# Side-chain replacements in a nanobody modelled against RaiA

The starting design is a nanobody (VHH) that sits against the ribosome-associated translation inhibitor RaiA mainly through CDR2 and CDR3. All structures and outcomes described here are computed predictions, and no binding has been measured.

Target sequence: MNISVKSVHFHADQKLVNYIEKKISRLNRYFDRTNIEAEVHLKLQDNGGRVQDKITEVKLHVPGGWMMDKKTSKTFESAINASVDTLRRQLLRHKEKTNGHGRIIEE

Starting nanobody: EVQLVESGGGLVQPGGSLTLSCAASGFTVSDYEMAWYRQAPGKKRELVAFITILGGSVYMDSVKGRFTISRDNAKNSVYLQMNSLRAEDTAVYYCAAYNVRTDDMSWGQGTLVTVSS

In silico complex, binder last:
């Protein structure tokens, strides 16, 4: 599984990057021996003098297409957890609709 | 009572170094997202760096490679090592603790860093 984590206008250390990679990699269990590729962009947003909002944008490249999700939270950990949950539900819903293909999102 | 006490500020020449310290009481630093902010005269308070509850560090691009945030759980303290200081780093530096459970933020009183020839 190939996971690219990039931060916009800031730098995240390896501990934060490892947490994100670990969470994203759990989505690989929904693919039958096919590697997924994930692009993760981390952003910070000014929140009017309070703690910065943390934004995760996750794009998954899967057989037959791609999917993406954007979450905003007060921590990167909670944002990525929410993105993984949303993408997991989208993957399961797509499999149910494709009826025997087990395939993922259209390009 | 939640308290944050910064120390280590002072006057330093460009290219110099300082270590800021933040001693916390009334809470455990590893339970909070700990951060350093700074406010230059006439400017908004801005984020410099933070350390997550899980120990990951984030640095704004303006200080990447020059500043290091660290946490010492045994001393219940957070540090900002500042190297290669520039005139634009002149500000009052604040330690902040964000309680992710309650959405509350606590601030220290600040410590002045002046970078001048």
């Amino acid at each position: 599984m190939n996971i690219s984590v990039k931060s916009v206008h800031f730098h995240a250390d390896q501990k934060l990057v490892n947490y994100i990679e670990k969470k994203i990699s759990r989505l690989n269990r929904y693919f039958d021996r096919t590697n997924i590729e994930a692009e993760v962009h981390l952003k910070l947003q000014d929140n009017g003098g309070r703690v910065q909002d943390k934004i995760t944008e996750v794009k998954l490249h899967v057989p037959g297409g791609w999917m993406m999700d954007k979450k905003t939270s007060k921590t990167f950990e909670s944002a990525i957890n929410a993105s993984v949950d949303t993408l997991r539900r989208q993957l399961l819903r797509h499999k149910e609709k494709t009826n025997g293909h087990g395939r993922i999102i259209e390009e | 009572e939640v308290q944050l006490v910064e120390s280590g500020g002072g006057l330093v020449q460009p290219g110099g170094s300082l270590t800021l310290s933040c001693a916390a009481s009334g809470f455990t630093v590893s339970d909070y997202e700990m951060a350093w902010y700074r406010q230059a005269p006439g400017k908004k308070r801005e984020l410099v760096a933070f350390i997550t509850i899980l120990g990951g560090s984030v640095y704004m691009d303006s200080v990447k490679g020059r500043f290091t945030i660290s946490r010492d759980n045994a001393k219940n303290s957070v540090y900002l090592q500042m190297n290669s200081l520039r005139a634009e780093d002149t500000a009052v530096y604040y330690c902040a603790a964000y309680n992710v459970r309650t959405d509350d933020m606590s601030w220290g009183q600040g410590t002045l860093v002046t970078v001048s020839s």

Numbering is sequential along each chain and follows no antibody scheme. Binder S57, Y59 and D61 pair their backbones with target D13, H11 and H9. Binder F50 rests against target L44, K54 and F76, binder E33 forms a salt bridge with target K54, and binder T52 hydrogen-bonds to target E77. CDR3 meets the target loops carrying R50, V51, K74 and T75. Each round makes replacements in the best nanobody so far, called the parent, and is judged against it.

## 1. S57A

Binder S57, in CDR2, lies against target D13 and makes backbone hydrogen bonds with it. S57A is worth a look because it leaves predicted binding about where it was. Alanine keeps the same contacts, suggesting that the main chain does the work here. The parent is kept.

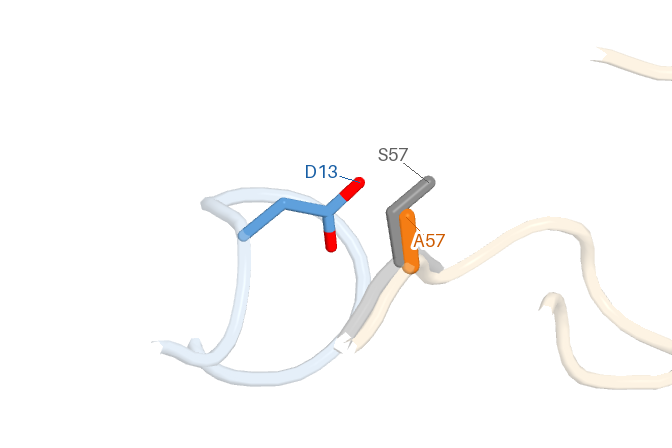
S57A beside target D13, with the old side chain gray, the new one orange and target residues blue. Dashes in these pictures mark polar contacts in a single prediction; some don't hold up in repeat predictions, and the text doesn't count them.

## 2. G56N+Y98L

Binder G56, in CDR2, only grazes target D13, K15 and L16, while Y98, in CDR3, rests on target V51 and K74. Predicted target engagement is greatly reduced relative to the parent. The variant cannot be placed reliably on RaiA, so contacts offer no explanation, and neither replacement can be singled out. Both are dropped.

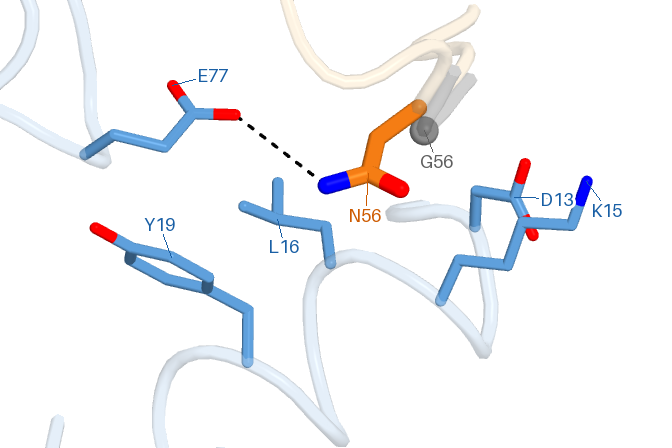
G56N with target D13, K15, L16, Y19 and E77.

## 3. G55D+G56R

These adjacent CDR2 glycines both skim target D13 and K15, and G56 also approaches target L16. Predicted affinity for G55D+G56R is severely compromised, and the parent stands. No dependable bound structure emerges. Glycine permits close approaches and backbone angles that other residues disfavor, and the loop may need that freedom at one or both positions.

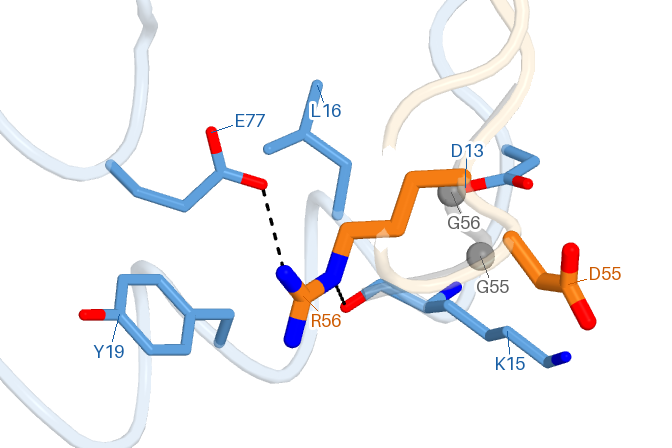
G55D+G56R with target D13, K15, L16, Y19 and E77.

## 4. G55D+Y98F

Binder G55 lies at the edge of target D13 and K15, and binder Y98 contacts target V51 and K74. The pair is informative because it scarcely moves predicted binding. D55 remains peripheral, and F98 preserves the tyrosine's packing, so the hydroxyl appears dispensable. Tolerance of G55D also points to G56R as the likelier problem in round 3. The parent is unchanged.

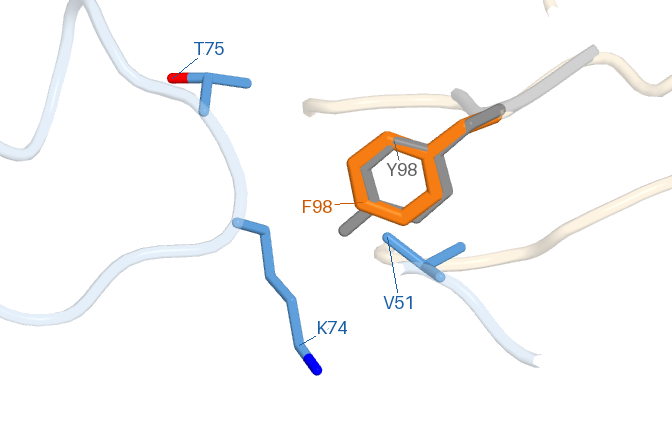
Y98F with target V51, K74 and T75.

## 5. M105D

Binder M105, in CDR3, makes a nonpolar contact with target V51. With M105D, predicted engagement is greatly improved relative to the parent. Aspartate lies against target R50 and V51, forms a salt bridge with the arginine and hydrogen-bonds to the valine's backbone. Framework Y37 also gains contact with target V51 and a hydrogen bond to the backbone of target Q52.

A carboxylate probably suits this loop because it can satisfy both a positive side chain and a backbone amide, which methionine does poorly. The gain comes despite binder E33 now lying near the like charge of target E77. The M105D variant becomes the parent.

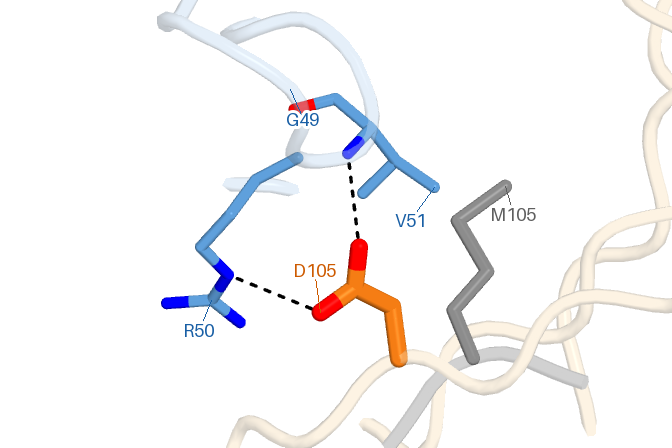
M105D with target G49, R50 and V51.

## 6. L54H+Y98E

In the new parent, binder L54 leans on target Y19, and binder Y98 on target V51, K74 and T75. Computed affinity for L54H+Y98E falls sharply, and neither replacement is kept. The binding geometry is too uncertain to interpret. Both changes put more polar groups at packing positions, a plausible cost that cannot be divided between them.

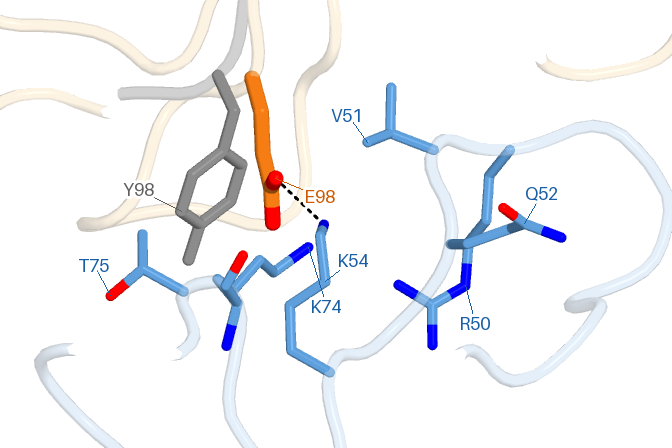
Y98E with target R50, V51, Q52, K54, K74 and T75.

## 7. G55D+G56Y

Binder G55 and G56 make only glancing contact with target D13 and K15, and G56 with target L16 as well. This pair merits attention because it impairs predicted binding. Y56 settles against target K15, L16 and Y19, and binder M60 and D61 gain packing with target F10, but binder S57 loses its packing against target D13. Since G55D was tolerated earlier, the tyrosine may be disturbing CDR2 by more than its new contacts repay. The parent is retained.

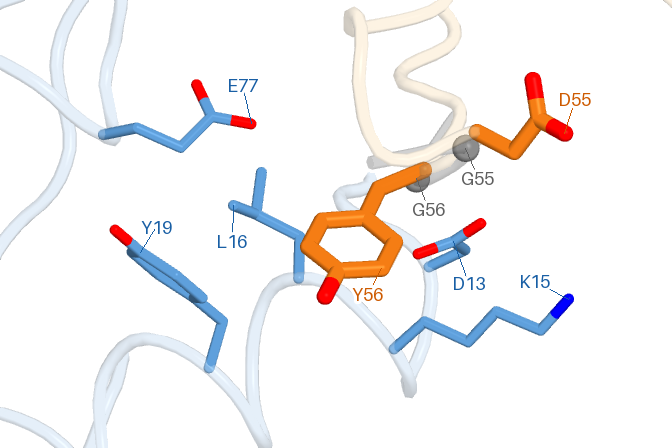
G55D+G56Y with target D13, K15, L16, Y19 and E77.

## 8. D105T

Binder D105 holds target R50 by a salt bridge and the backbone of target V51 by a hydrogen bond. D105T reduces modelled engagement relative to the parent. Threonine keeps only the packing against V51. Binder D103 also loses its salt bridge and hydrogen bond with target R50, and binder Y37 its contact with target V51. A small polar group seems insufficient without the negative charge, and D105 stays.

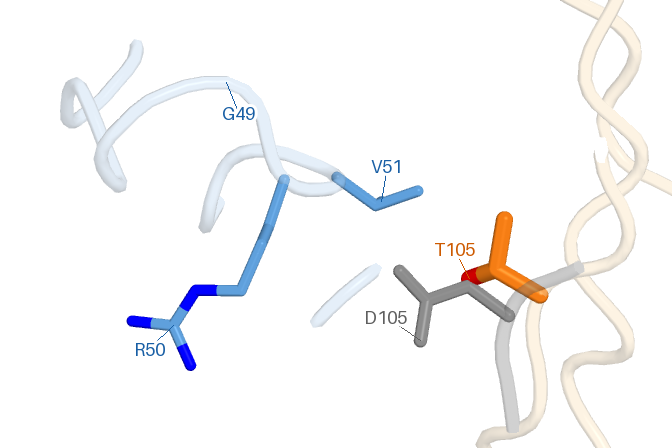
D105T with target G49, R50 and V51.

## 9. G56E

Binder G56 sits just within reach of target D13, K15 and L16. Predicted affinity for G56E is heavily compromised, and glycine is retained. No reliable complex is obtained, even though target K15 offers a nearby opposite charge. This single replacement implicates position 56 directly, perhaps through limited room or a backbone shape that favors glycine.

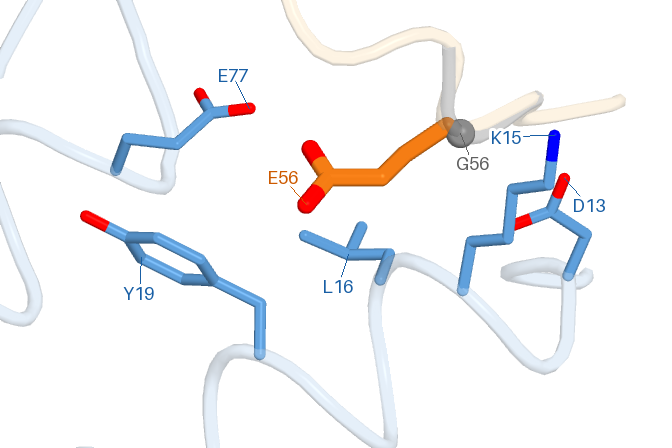
G56E with target D13, K15, L16, Y19 and E77.

## 10. D103W

Binder D103, in CDR3, engages target R50 through a salt bridge and a backbone hydrogen bond. D103W is notable because it strongly impairs predicted binding. The variant has no well-defined position on the target, leaving the cause open. Loss of the charge, the bulk of the indole or a change in loop shape could each contribute. The parent keeps D103.

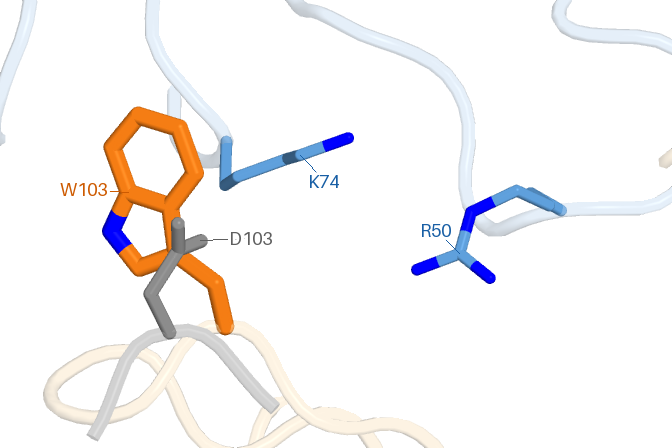
D103W with target R50 and K74.

## 11. G56W+D105E

Binder G56 brushes target D13, K15 and L16, while binder D105 bonds to target R50 and the V51 backbone. Predicted engagement for the pair is far below that of the parent, which is kept.

E105 reproduces the aspartate's contacts. W56 presses against target D13, K15, L16 and Y19, while binder S57 loses packing and a backbone hydrogen bond with target D13. Binder Y37 also leaves target V51. Disruption of CDR2 by tryptophan is the likelier cause, although this round does not separate the replacements.

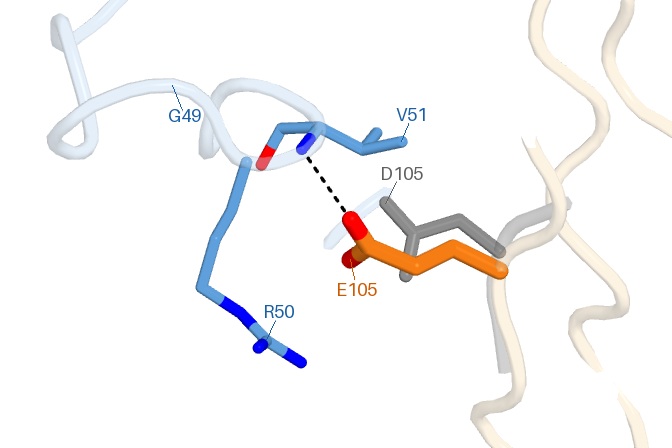
D105E with target G49, R50 and V51.

## 12. G56K+Y98N

Binder G56 lightly contacts target D13, K15 and L16, and the ring of binder Y98 lies against target V51, K74 and T75. Expected affinity for G56K+Y98N is much diminished, so the pair is set aside. There is no trustworthy structure from which to read contacts. Losing the glycine could suffice, which leaves the cost of losing the ring unknown.

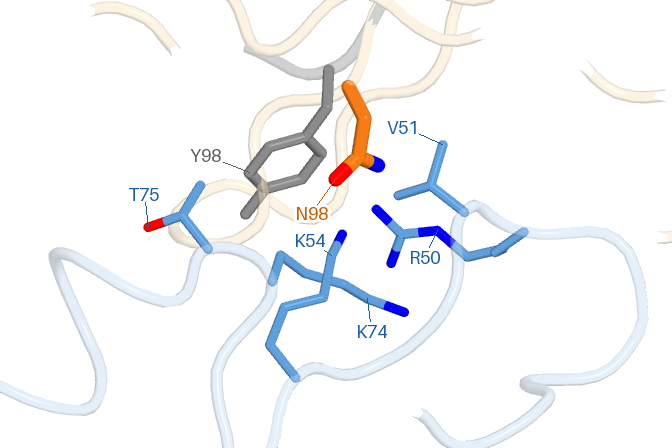
Y98N, with the variant overlaid on the parent's pose, beside target R50, V51, K54, K74 and T75.

## 13. V29S+D105E

Binder V29, in CDR1, has no persistent target contact, whereas binder D105 pairs with target R50 and the V51 backbone. V29S+D105E deserves a look because it improves predicted binding, and the variant becomes the parent.

S29 likewise makes no steady contact, and E105 retains the packing, salt bridge and hydrogen bond. Binder D103 releases target R50, and binder Y37 loses contact with target V51, so the contacts do not explain the gain. The longer glutamate may reach the loop more comfortably, or serine may act indirectly through CDR1, but neither can be credited alone.

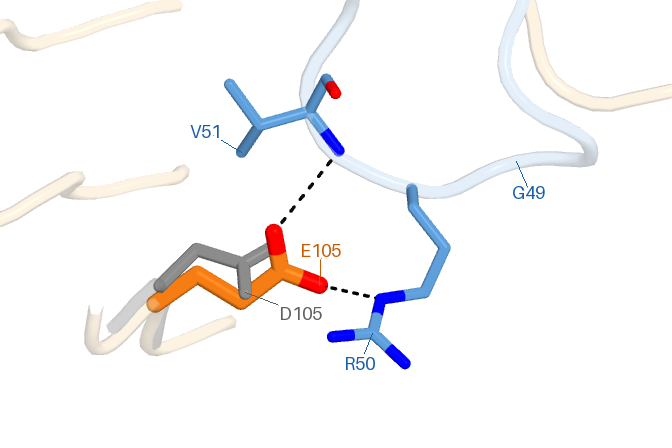
D105E beside target G49, R50 and V51.

## 14. D103W

In this parent, binder D103 no longer holds target R50 and only grazes target K74. D103W greatly reduces predicted engagement and is not adopted. Tryptophan packs against K74, and binder Y37 and V100 gain contact with target Q52 and T75, respectively, but framework R45 loses its hydrogen bond to the backbone of target G49. With no R50 salt bridge to lose at position 103, an effect on the shape or overall charge of CDR3 better fits both this round and round 10.

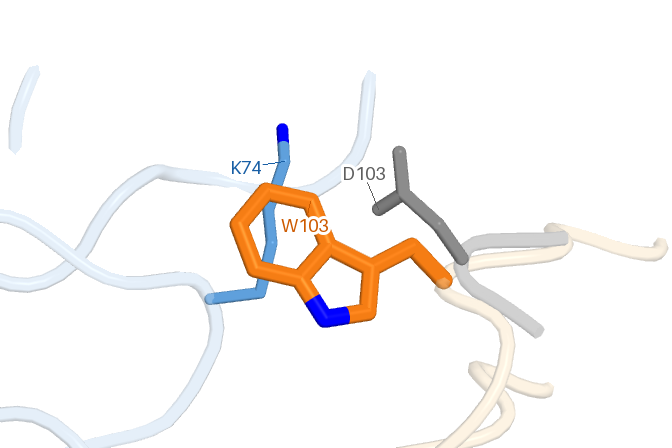
D103W with target K74.

## 15. F50V+Y59L

Binder F50 nestles against target L44, K54 and F76, and binder Y59 pairs its backbone with that of target H11. Modelled affinity for F50V+Y59L is severely compromised, and the parent stands. The nanobody's placement becomes uncertain. Valine is probably too short to cover the patch that phenylalanine occupies, though a contribution from Y59L cannot be excluded.

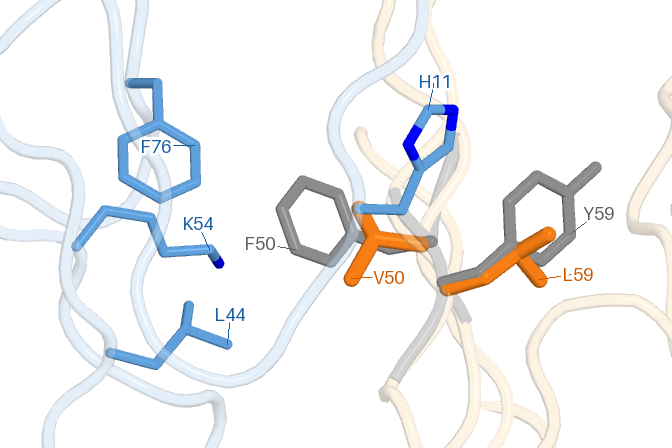
F50V+Y59L with target H11, L44, K54 and F76.

## 16. G56R

Binder G56 remains in slight contact with target D13, K15 and L16. G56R is instructive because, on its own, it greatly weakens predicted binding. No convincing bound arrangement results. Repulsion from target K15 is conceivable, but glutamate also fares badly here, so loss of glycine is a more consistent explanation than charge. The replacement is dropped.

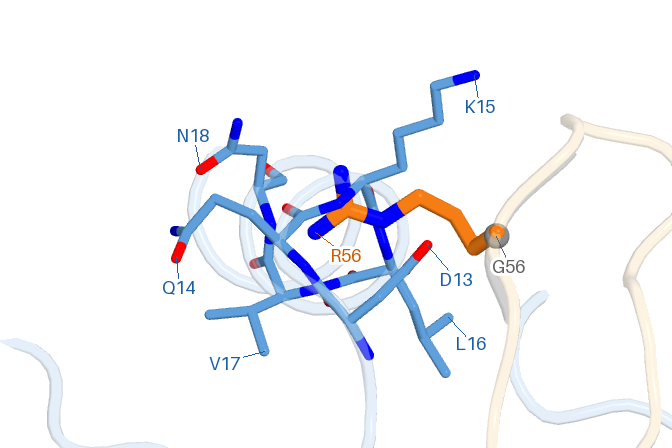
G56R, with the variant overlaid on the parent's pose, beside target D13, Q14, K15, L16, V17 and N18.

## 17. G56N

Asparagine alone now replaces binder G56, which borders target D13, K15 and L16. Computed engagement is much reduced relative to the parent, and glycine stays. N56 contacts target K15 and L16 and hydrogen-bonds to target E77, additions that do not account for the decline. The cost may lie in fitting any side chain into this part of the loop.

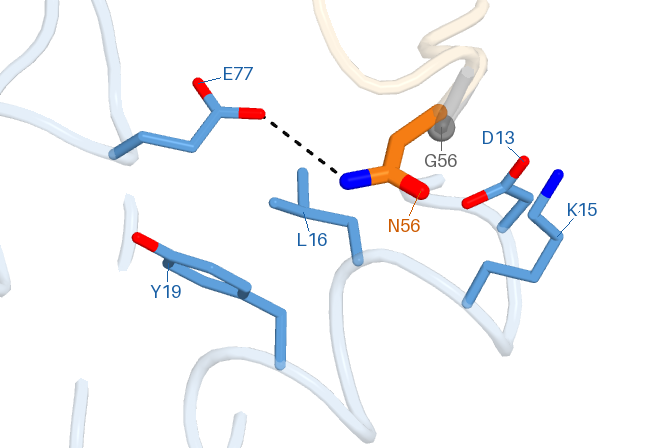
G56N beside target D13, K15, L16, Y19 and E77.

## 18. Y59W

Binder Y59, in CDR2, meets the target through a main-chain hydrogen bond with H11. Predicted affinity for Y59W is improved. Tryptophan preserves that bond and adds packing along target H11, A12 and D13, while binder Y37 gains packing against target Q52. The broader indole probably helps by covering a segment already held through backbone pairing. The Y59W variant becomes the parent.

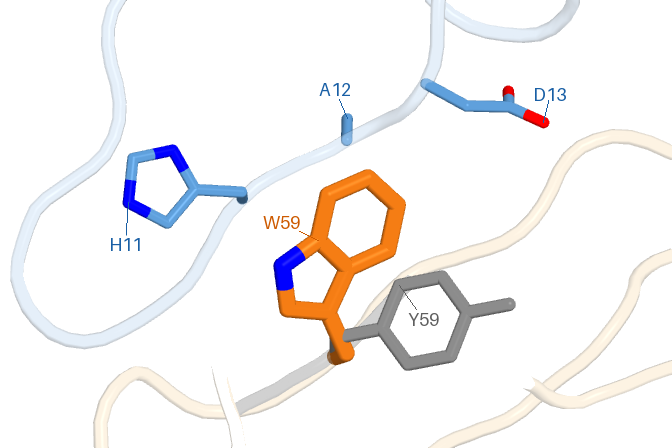
Y59W with target H11, A12 and D13.

## 19. S57A

Binder S57 now makes a side-chain hydrogen bond to target D13 alongside its backbone bonds. S57A is of interest because it leaves predicted binding essentially unchanged. Alanine keeps the backbone bonds and exchanges the hydroxyl's bond for packing against D13, while binder Y37 loses its packing with target Q52. As in round 1, the hydroxyl seems to add little. The parent is kept.

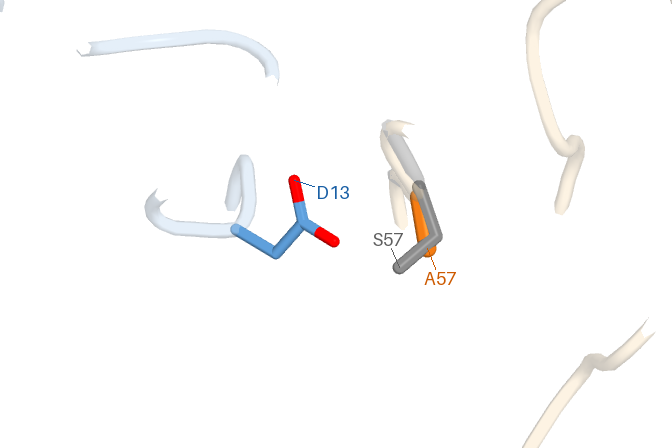
S57A with target D13.

## The resulting design

The best design overall is the variant from round 18, which carries V29S+Y59W+M105E relative to the start. Its predicted binding is far better than that of the starting nanobody, and its interface is modelled with confidence.

Final nanobody: EVQLVESGGGLVQPGGSLTLSCAASGFTSSDYEMAWYRQAPGKKRELVAFITILGGSVWMDSVKGRFTISRDNAKNSVYLQMNSLRAEDTAVYYCAAYNVRTDDESWGQGTLVTVSS

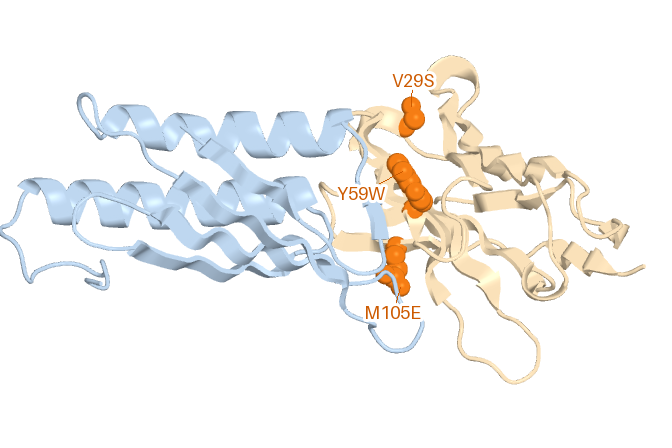
The whole final complex, with RaiA pale blue, the nanobody pale orange and the side chains that differ from the start as orange spheres.

## What RaiA asks of a binder

The predictions favor an acidic side chain at binder position 105, where it can engage both target R50 and the V51 backbone. Aspartate outperforms methionine and threonine. Glutamate makes the same contacts, although its advantage over aspartate appears only together with V29S. Framework Y37, L47 and W107 add packing around target R50 to Q52.

Along target H9 to D13, the models favor backbone pairing through binder positions 57, 59 and 61. Serine and alanine serve about equally at 57, while tryptophan at 59 adds useful packing. Aromatic residues are the supported choice at binder positions 50 and 98, with phenylalanine tolerated at 98, though these rings were removed only in paired replacements. The same caution applies to keeping binder L54 against target Y19. The polar links from binder E33 to target K54 and from binder T52 to target E77 persist in the final model but were never varied.

Above all, the predictions favor keeping glycine at binder position 56. Every variant with a side chain there fares worse, even when it adds contacts, whereas neighboring position 55 appears to tolerate aspartate. They also favor keeping aspartate over tryptophan at binder position 103, whether or not that aspartate reaches target R50.